Interviewer: The target, a bulb-type lectin domain-containing protein, presents strands and loops where aromatic rings lie among amides and charged groups. How does a nanobody cover the greasy parts while satisfying the polar ones?

The target is: MFSKLILLLTCVNFIWTFSNKLEPDSCLNRGQSIQSFNGCFQLIMQDDGNLVIYRLSKKEAIWASATDRTCSNRACMQGDGNFVVYDCQNKATWASGTNDHEGSSIYMQNDGNLVIYAWPSGRAIWASNTQTWC

The starting nanobody is: QVQLQESGGGLVQPGSSLRLSCAASGFYFDHPHMAWVRQAPGKGPEWVSSIHPDDGQTWYATSVKGRFSISRDNPSKTLYLQMNSLRPEDSAVYYCARADPSKLGEEYDYRGQGTQVTVSS

Backbone model:
């Protein structure tokens, strides 16, 4: 009875650990992803150094940072509001260019758009412009 | 055609509470950022609060933070604003608004008649 209860709690917790967004000062490391809540779109930091949005229902890449020819290994939602892909020498290989927006978060949305929202206004300051149906 | 219909306003005393509602139709309510915008006589429109469609993340103007609470109910296509501790400076016509978060710099789209809130001192 104890072991079954513990397993049920851990299974429930697994369901709630994925996220549709990166908060300030959070990164995606190689192989890590965020996913839209409807399950249709995934932003993944790939092992080949590319940062890619997939439409999972069609196994289709709909956006990329085009950093696959670099040693890029993480994508960070920085506290200054810039979303940046860094390589193994800590050099930026791609950036949203949205610095000076402290406290911003980036969302993988149910509509397939990837959007950075400024804090505290909630105004969109960058988008991948990849809206599509699931 | 897009319709936004606001209700729940009224004449109240300072310190009172009101709950505004907005009934939406004619678009996918689940997609847009939804917001409340207010306009006092002789002034331009002022953004009050916004709510994200996917996870319900909220944002507030500094003048209302801690007193107002925005919420949405996607199945009923309804947006709400709970206004607590009302002040005379909250007096305005309140409009329900939507925005396409993919269109950078775009203003909130509001088209209802609004609902009048009057807080008399």
């Amino acid at each position: 009875m104890f072991s079954k209860l513990i397993l049920l709690l851990t299974c429930v917790n697994f369901i709630w650990t994925f996220s549709n967004k990166l908060e300030p000062d959070s990164c995606l490391n190689r192989g890590q992803s965020i996913q839209s809540f409807n399950g249709c779109f995934q932003l993944i930091m790939q092992d080949d150094g590319n940062l890619v949005i997939y439409r999972l229902s069609k196994k289709e890449a709909i956006w990329a940072s085009a950093t696959d020819r670099t040693c890029s290994n993480r994508a960070c939602m920085q506290g200054d509001g810039n979303f940046v892909v860094y390589d193994c020498q800590n050099k930026a290989t791609w950036a949203s260019g949205t610095n000076d927006h402290e406290g911003s978060s980036i969302y993988m949305q149910n509509d397939g758009n990837l959007v950075i929202y400024a804090w505290p206004s909630g105004r969109a300051i960058w988008a991948s412009n990849t809206q599509t149906w699931c | 055609q897009v319709q936004l219909q606001e209700s729940g306003g009224g004449l109240v005393q300072p310190g009172s509470s009101l709950r505004l509602s907005c009934a939406a139709s004619g678009f996918y309510f689940d997609h847009p950022h939804m917001a409340w915008v207010r306009q006092a006589p002789g002034k331009g429109p002022e953004w009050v609060s916004s709510i994200h469609p996917d996870d319900g993340q909220t944002w507030y103007a500094t003048s209302v933070k801690g007193r107002f609470s925005i919420s949405r109910d996607n199945p009923s296509k309804t947006l709400y604003l709970q206004m607590n501790s009302l002040r005379p400076e909250d007096s305005a016509v309140y409009y329900c608004a939507r925005a396409d978060p993919s269109k950078l710099g775009e203003e909130y789209d509001y088209r209802g008649q609004g609902t009048q809130v009057t807080v008399s001192s």

Designer: We can compare each variant with the parent, meaning the best design so far. All the structures and outcomes are computed predictions, unchecked by experiment.

Interviewer: In the binder's CDR3, P101 rests against target Y117. Is P101→Y likely to hurt the interaction?

Designer: No, it probably stays about the same. The tyrosine contacts target V115, Y117 and A124 and hydrogen bonds to Y117, but the extra contacts bring no clear gain, so proline stays.

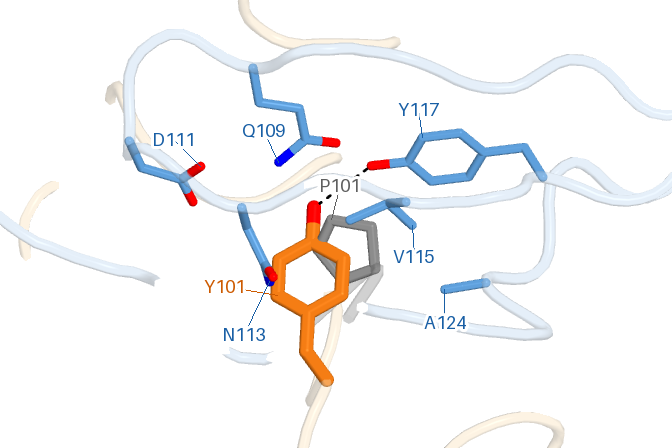
P101→Y near target V115, Y117 and A124, with the old side chain gray, the new one orange and target residues blue. Here and below, any dashes link polar atoms that lie close in one sampled model; a bond that most other predictions lack is treated as absent in the text.

Interviewer: Binder Y28 has no steady contact, while D54 in CDR2 hydrogen bonds to the side chain and backbone of target N110. Does Y28→W + D54→S improve affinity?

Designer: No, predicted affinity drops sharply, and no reliable binding pose emerges. This pair alone cannot show which mutation is responsible.

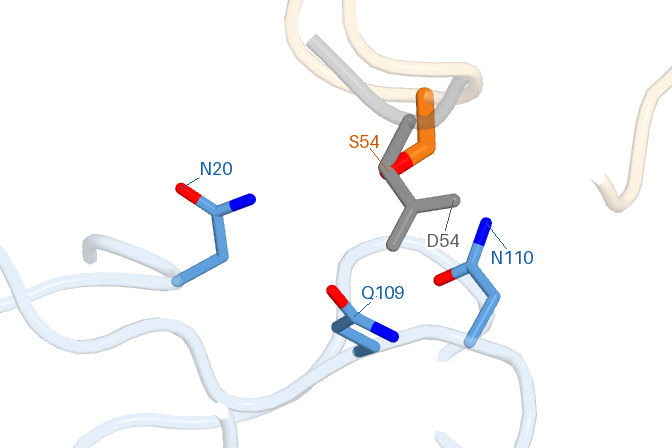
D54→S overlaid on the parent's pose, near target Q109 and N110.

Interviewer: At the same positions, does Y28→S + D54→T reduce affinity?

Designer: Yes, a large reduction is predicted, again with an uncertain pose. Losing the bonds to target N110 is a plausible shared cause.

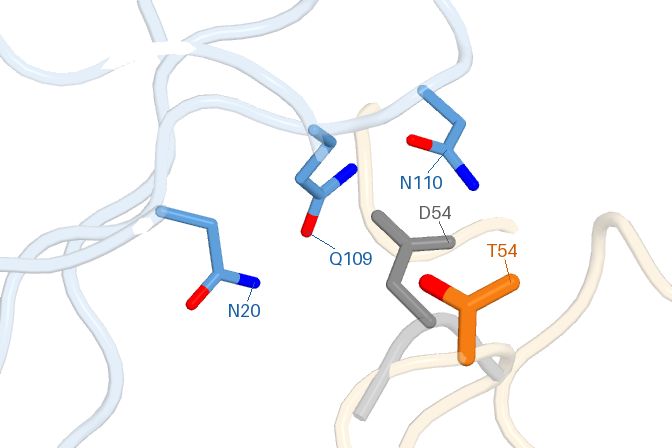
D54→T overlaid on the parent's pose, beside target N20 and N110.

Interviewer: Is D54→I alone likely to hurt?

Designer: Yes, it likely hurts badly, and the binder cannot be placed with confidence. Isoleucine's side chain has no way to hydrogen bond to target N110.

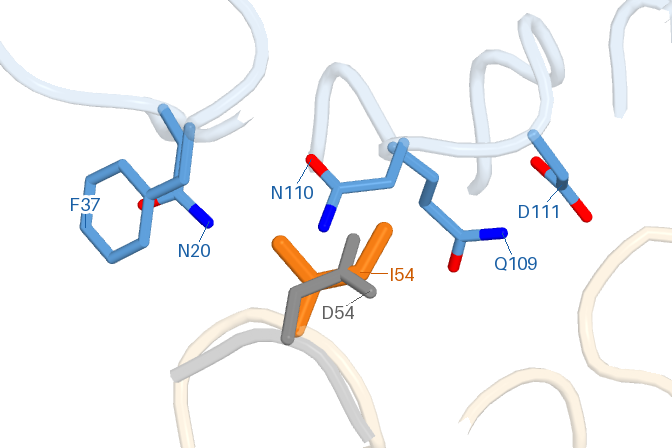
D54→I with target F37, N110 and D111.

Interviewer: Does D54→S alone, which keeps a polar group, improve affinity?

Designer: No, modelled affinity falls steeply and the pose is unresolved, even with binder Y28 intact. I infer that target N110 needs aspartate's carboxylate, whose reach and charge a hydroxyl lacks.

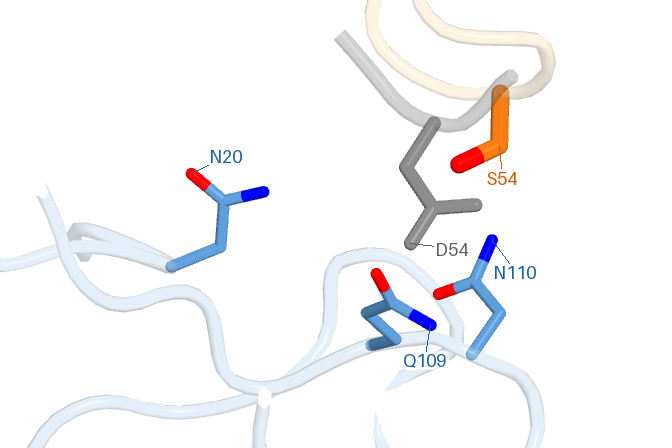
D54→S with target N20, Q109 and N110.

Interviewer: W59 in CDR2 lies across target Y117, P120, S121 and G122. Does W59→L reduce affinity?

Designer: Yes, greatly, in the prediction, and no dependable pose remains. Leucine is probably too small to replace the broad indole against that loop.

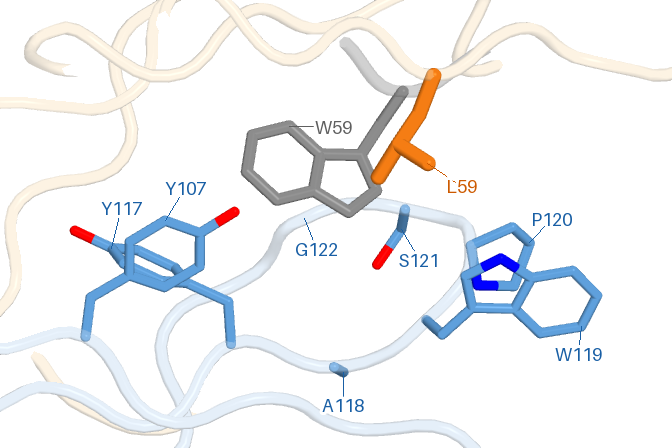
W59→L beside target Y117, P120, S121 and G122.

Interviewer: H33 in CDR1 also leans on target Y117. Is H33→V likely to hurt?

Designer: No, it should actually help a great deal, and this variant becomes the parent. Valine still meets target Y117, while binder P101 leaves that ring and binder G105 gains a backbone hydrogen bond to target A124. A compact nonpolar side chain may let the surfaces settle together better.

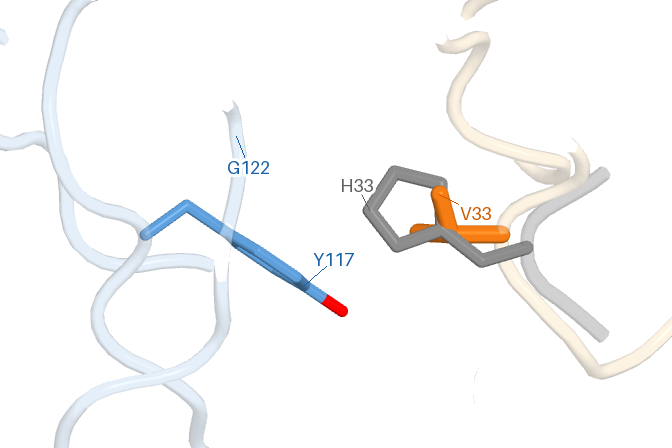
H33→V with target Y117 and G122.

Interviewer: E107 in CDR3 only grazes target R123. Does E107→I improve affinity?

Designer: No, predicted affinity drops. Isoleucine finds no lasting contact, and the lost negative charge may have complemented the arginine.

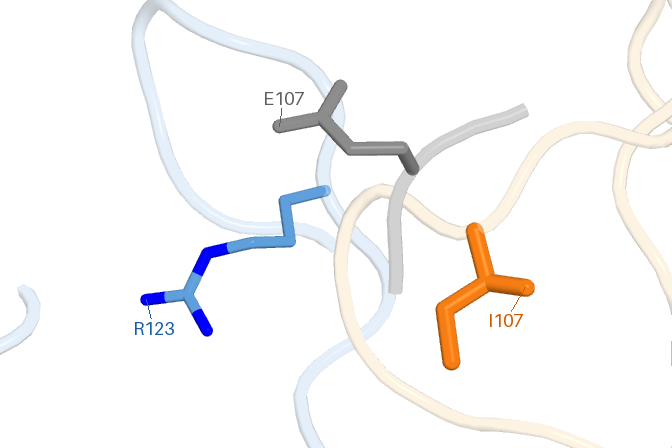
E107→I near target R123.

Interviewer: A99 in CDR3 has no stable partner on the target. Does A99→D reduce affinity?

Designer: No, it is predicted to raise it, and the mutation is carried forward. Aspartate forms a salt bridge with target R123 and a hydrogen bond to the backbone of target A124. Binder S50 also bonds to the backbone of target S121, and binder P101 meets target V115. These gains apparently outweigh losses that include the G105 bond and binder H31's contact with target W133.

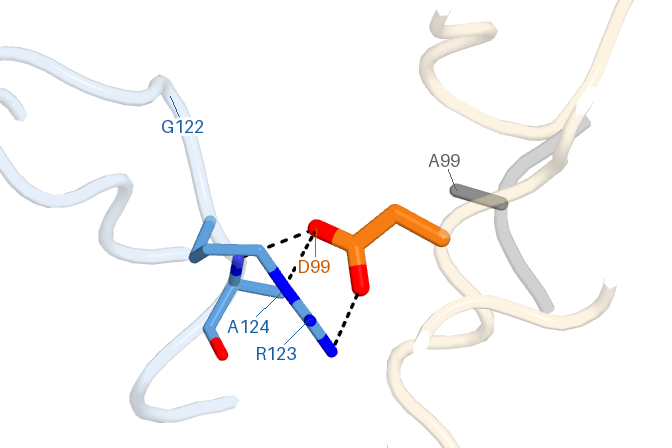
A99→D with target G122, R123 and A124.

Interviewer: Binder E106 hydrogen bonds through its backbone to target R123. Is E106→Y likely to hurt?

Designer: Yes, it likely does. The backbone bond survives, so the contacts don't explain the decline, though losing negative charge could matter.

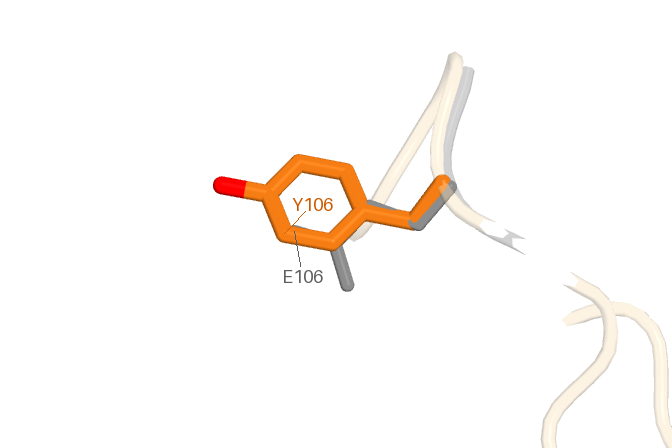
E106→Y, with no target residue close enough to draw.

Interviewer: In CDR1, Y28 now sits against target W133, and P32 has no steady contact. Does Y28→T + P32→Y improve affinity?

Designer: Yes, predicted affinity improves, and both mutations join the parent. T28 just brushes target W133, Y32 brushes target Q131, and binder H31 regains W133. The loop may sit better, but neither mutation can be credited separately.

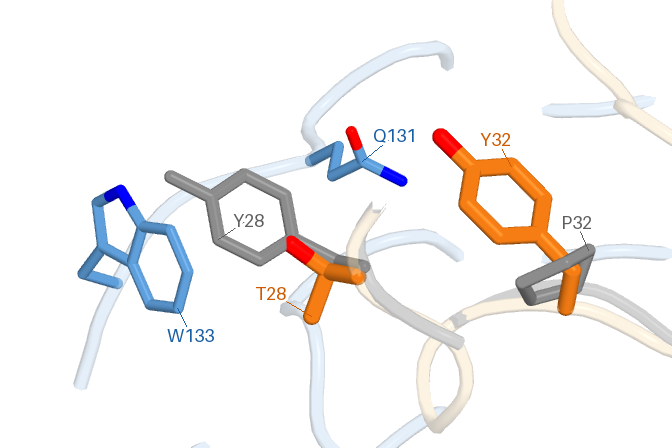
Y28→T + P32→Y near target Q131 and W133.

Interviewer: L104 in CDR3 nestles against target A124, I125 and W126. Does L104→W reduce affinity?

Designer: Yes, computed affinity is lower. Tryptophan keeps target I125 and W126 but loses A124, suggesting that the larger ring fits this patch less well.

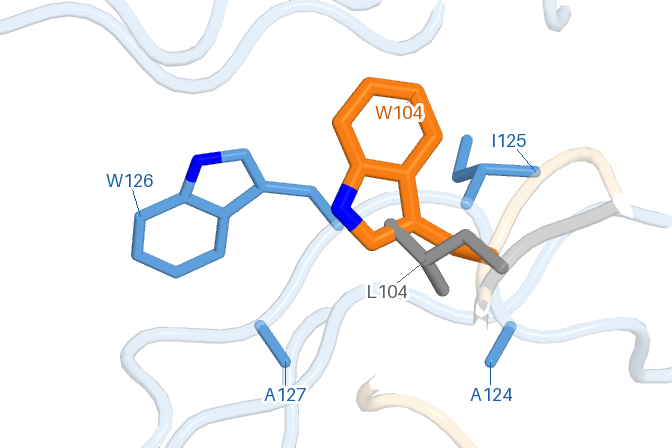
L104→W beside target A124, I125 and W126.

Interviewer: Is L104→K likely to hurt at that same patch?

Designer: Yes, it probably weakens the interaction. Lysine makes no persistent contact, presumably because its charged tip suits the nonpolar surface poorly.

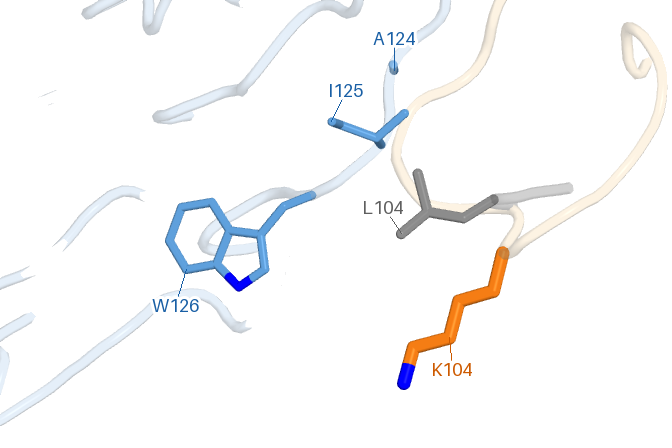
L104→K beside target A124, I125 and W126.

Interviewer: Binder T28 lightly touches target W133. Does T28→S improve affinity?

Designer: No, expected affinity is steady, so threonine stays. Both S28 and binder H31 lose touch with target W133, which suggests those contacts contribute little.

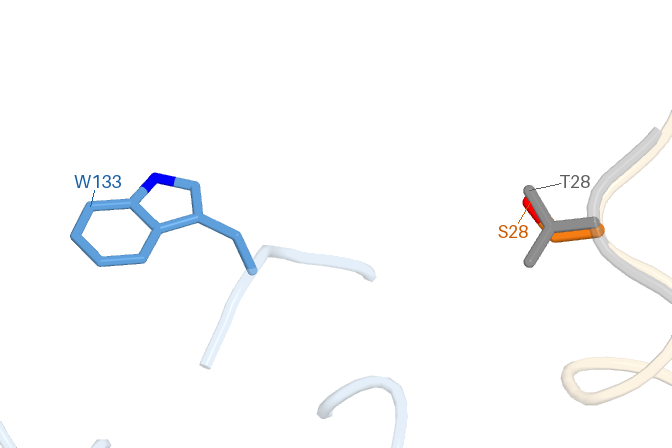
T28→S near target W133.

Interviewer: Binder P101 now lies against target V115 and A124. Does P101→W reduce affinity?

Designer: Yes, the predicted loss is large. Tryptophan trades both contacts for target Q131, and binder H31 loses target W133. Tyrosine is tolerated in the starting design, so the indole may be too bulky, or this parent may leave less room.

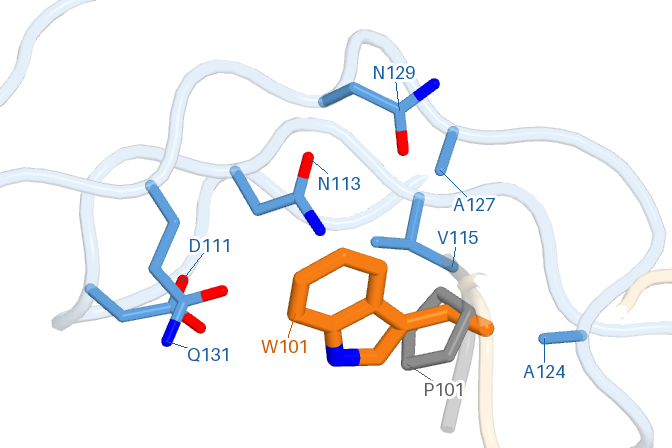
P101→W among target V115, A124 and Q131.

Interviewer: Back at binder L104, against target A124 through W126, is L104→F likely to hurt?

Designer: Yes, it likely hurts. Phenylalanine only skims target A124 and I125. Being hydrophobic seems insufficient here, and leucine's branched shape probably matters too.

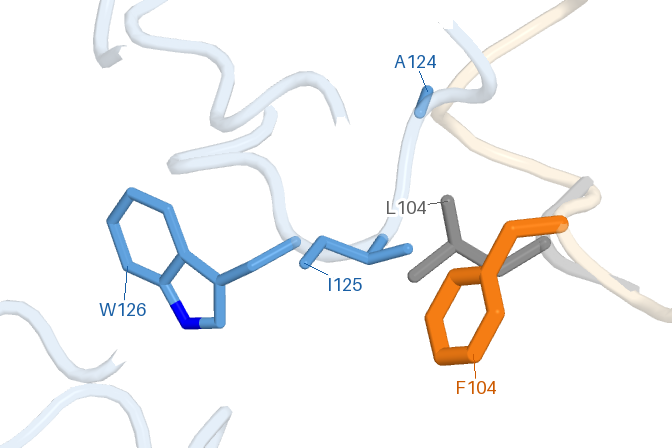
L104→F beside target A124, I125 and W126.

Interviewer: Y108 in CDR3 presses against target R123. Does Y108→K improve affinity?

Designer: No, modelled affinity drops. Lysine holds no contact, and target R123 loses both its salt bridge with binder D99 and its bond to the backbone of binder E106. The tyrosine may position the arginine, whereas another positive charge could repel it.

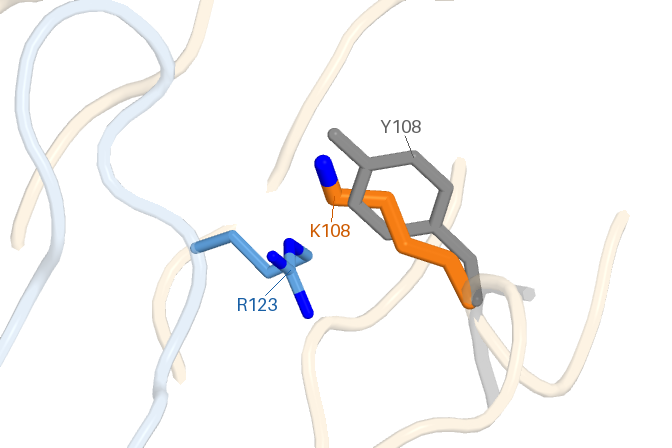
Y108→K near target R123.

Interviewer: Binder H31 touches target D111, Q131 and W133. Binder H52 touches target Y107, Q109 and Y117, hydrogen bonding to Q109. Does H31→F + H52→F reduce affinity?

Designer: Yes, it is predicted to reduce it severely. F31 keeps its partners, but F52 loses target Q109. Binder D55 also loses its salt bridge to target K21, and binder W59 leaves target Y117. The missing hydrogen bond is a reasonable suspect, though neither mutation is isolated.

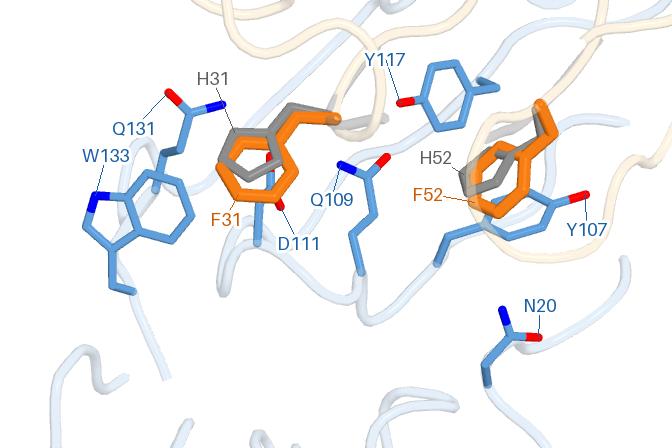
H31→F + H52→F with target Y107, Q109, D111, Y117, Q131 and W133.

Interviewer: Which design ranks best overall?

Designer: The one carrying Y28→T + P32→Y + H33→V + A99→D. It is predicted to bind far better than the start, with a confidently modelled interface.

Its sequence is: QVQLQESGGGLVQPGSSLRLSCAASGFTFDHYVMAWVRQAPGKGPEWVSSIHPDDGQTWYATSVKGRFSISRDNPSKTLYLQMNSLRPEDSAVYYCARDDPSKLGEEYDYRGQGTQVTVSS

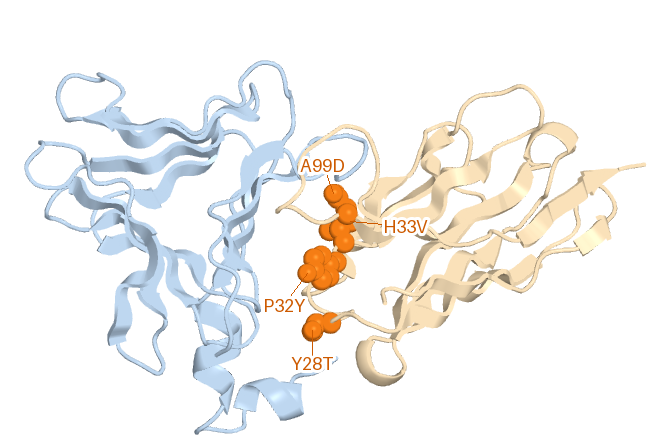
The final complex, with the target pale blue, the binder pale orange and the side chains that differ from the start as orange spheres.

Interviewer: What does this target want from a binder?

Designer: Around target Y117, the predictions favor a compact valine at binder position 33 and a broad tryptophan at 59. They favor aspartate at 54 for target N110, and aspartate at 99 for target R123, with binder Y108 alongside and glutamates at 106 and 107. Leucine at 104 best suits the target's A124 to W126 patch. In CDR1, threonine or serine at 28 works together with tyrosine at 32.

They argue against removing those acidic side chains, shrinking W59 to leucine, putting tryptophan at 101, placing an aromatic ring or lysine at 104, putting lysine at 108, or replacing both H31 and H52 with phenylalanine. Matching shape and polar partners appears to count for more than adding hydrophobic bulk.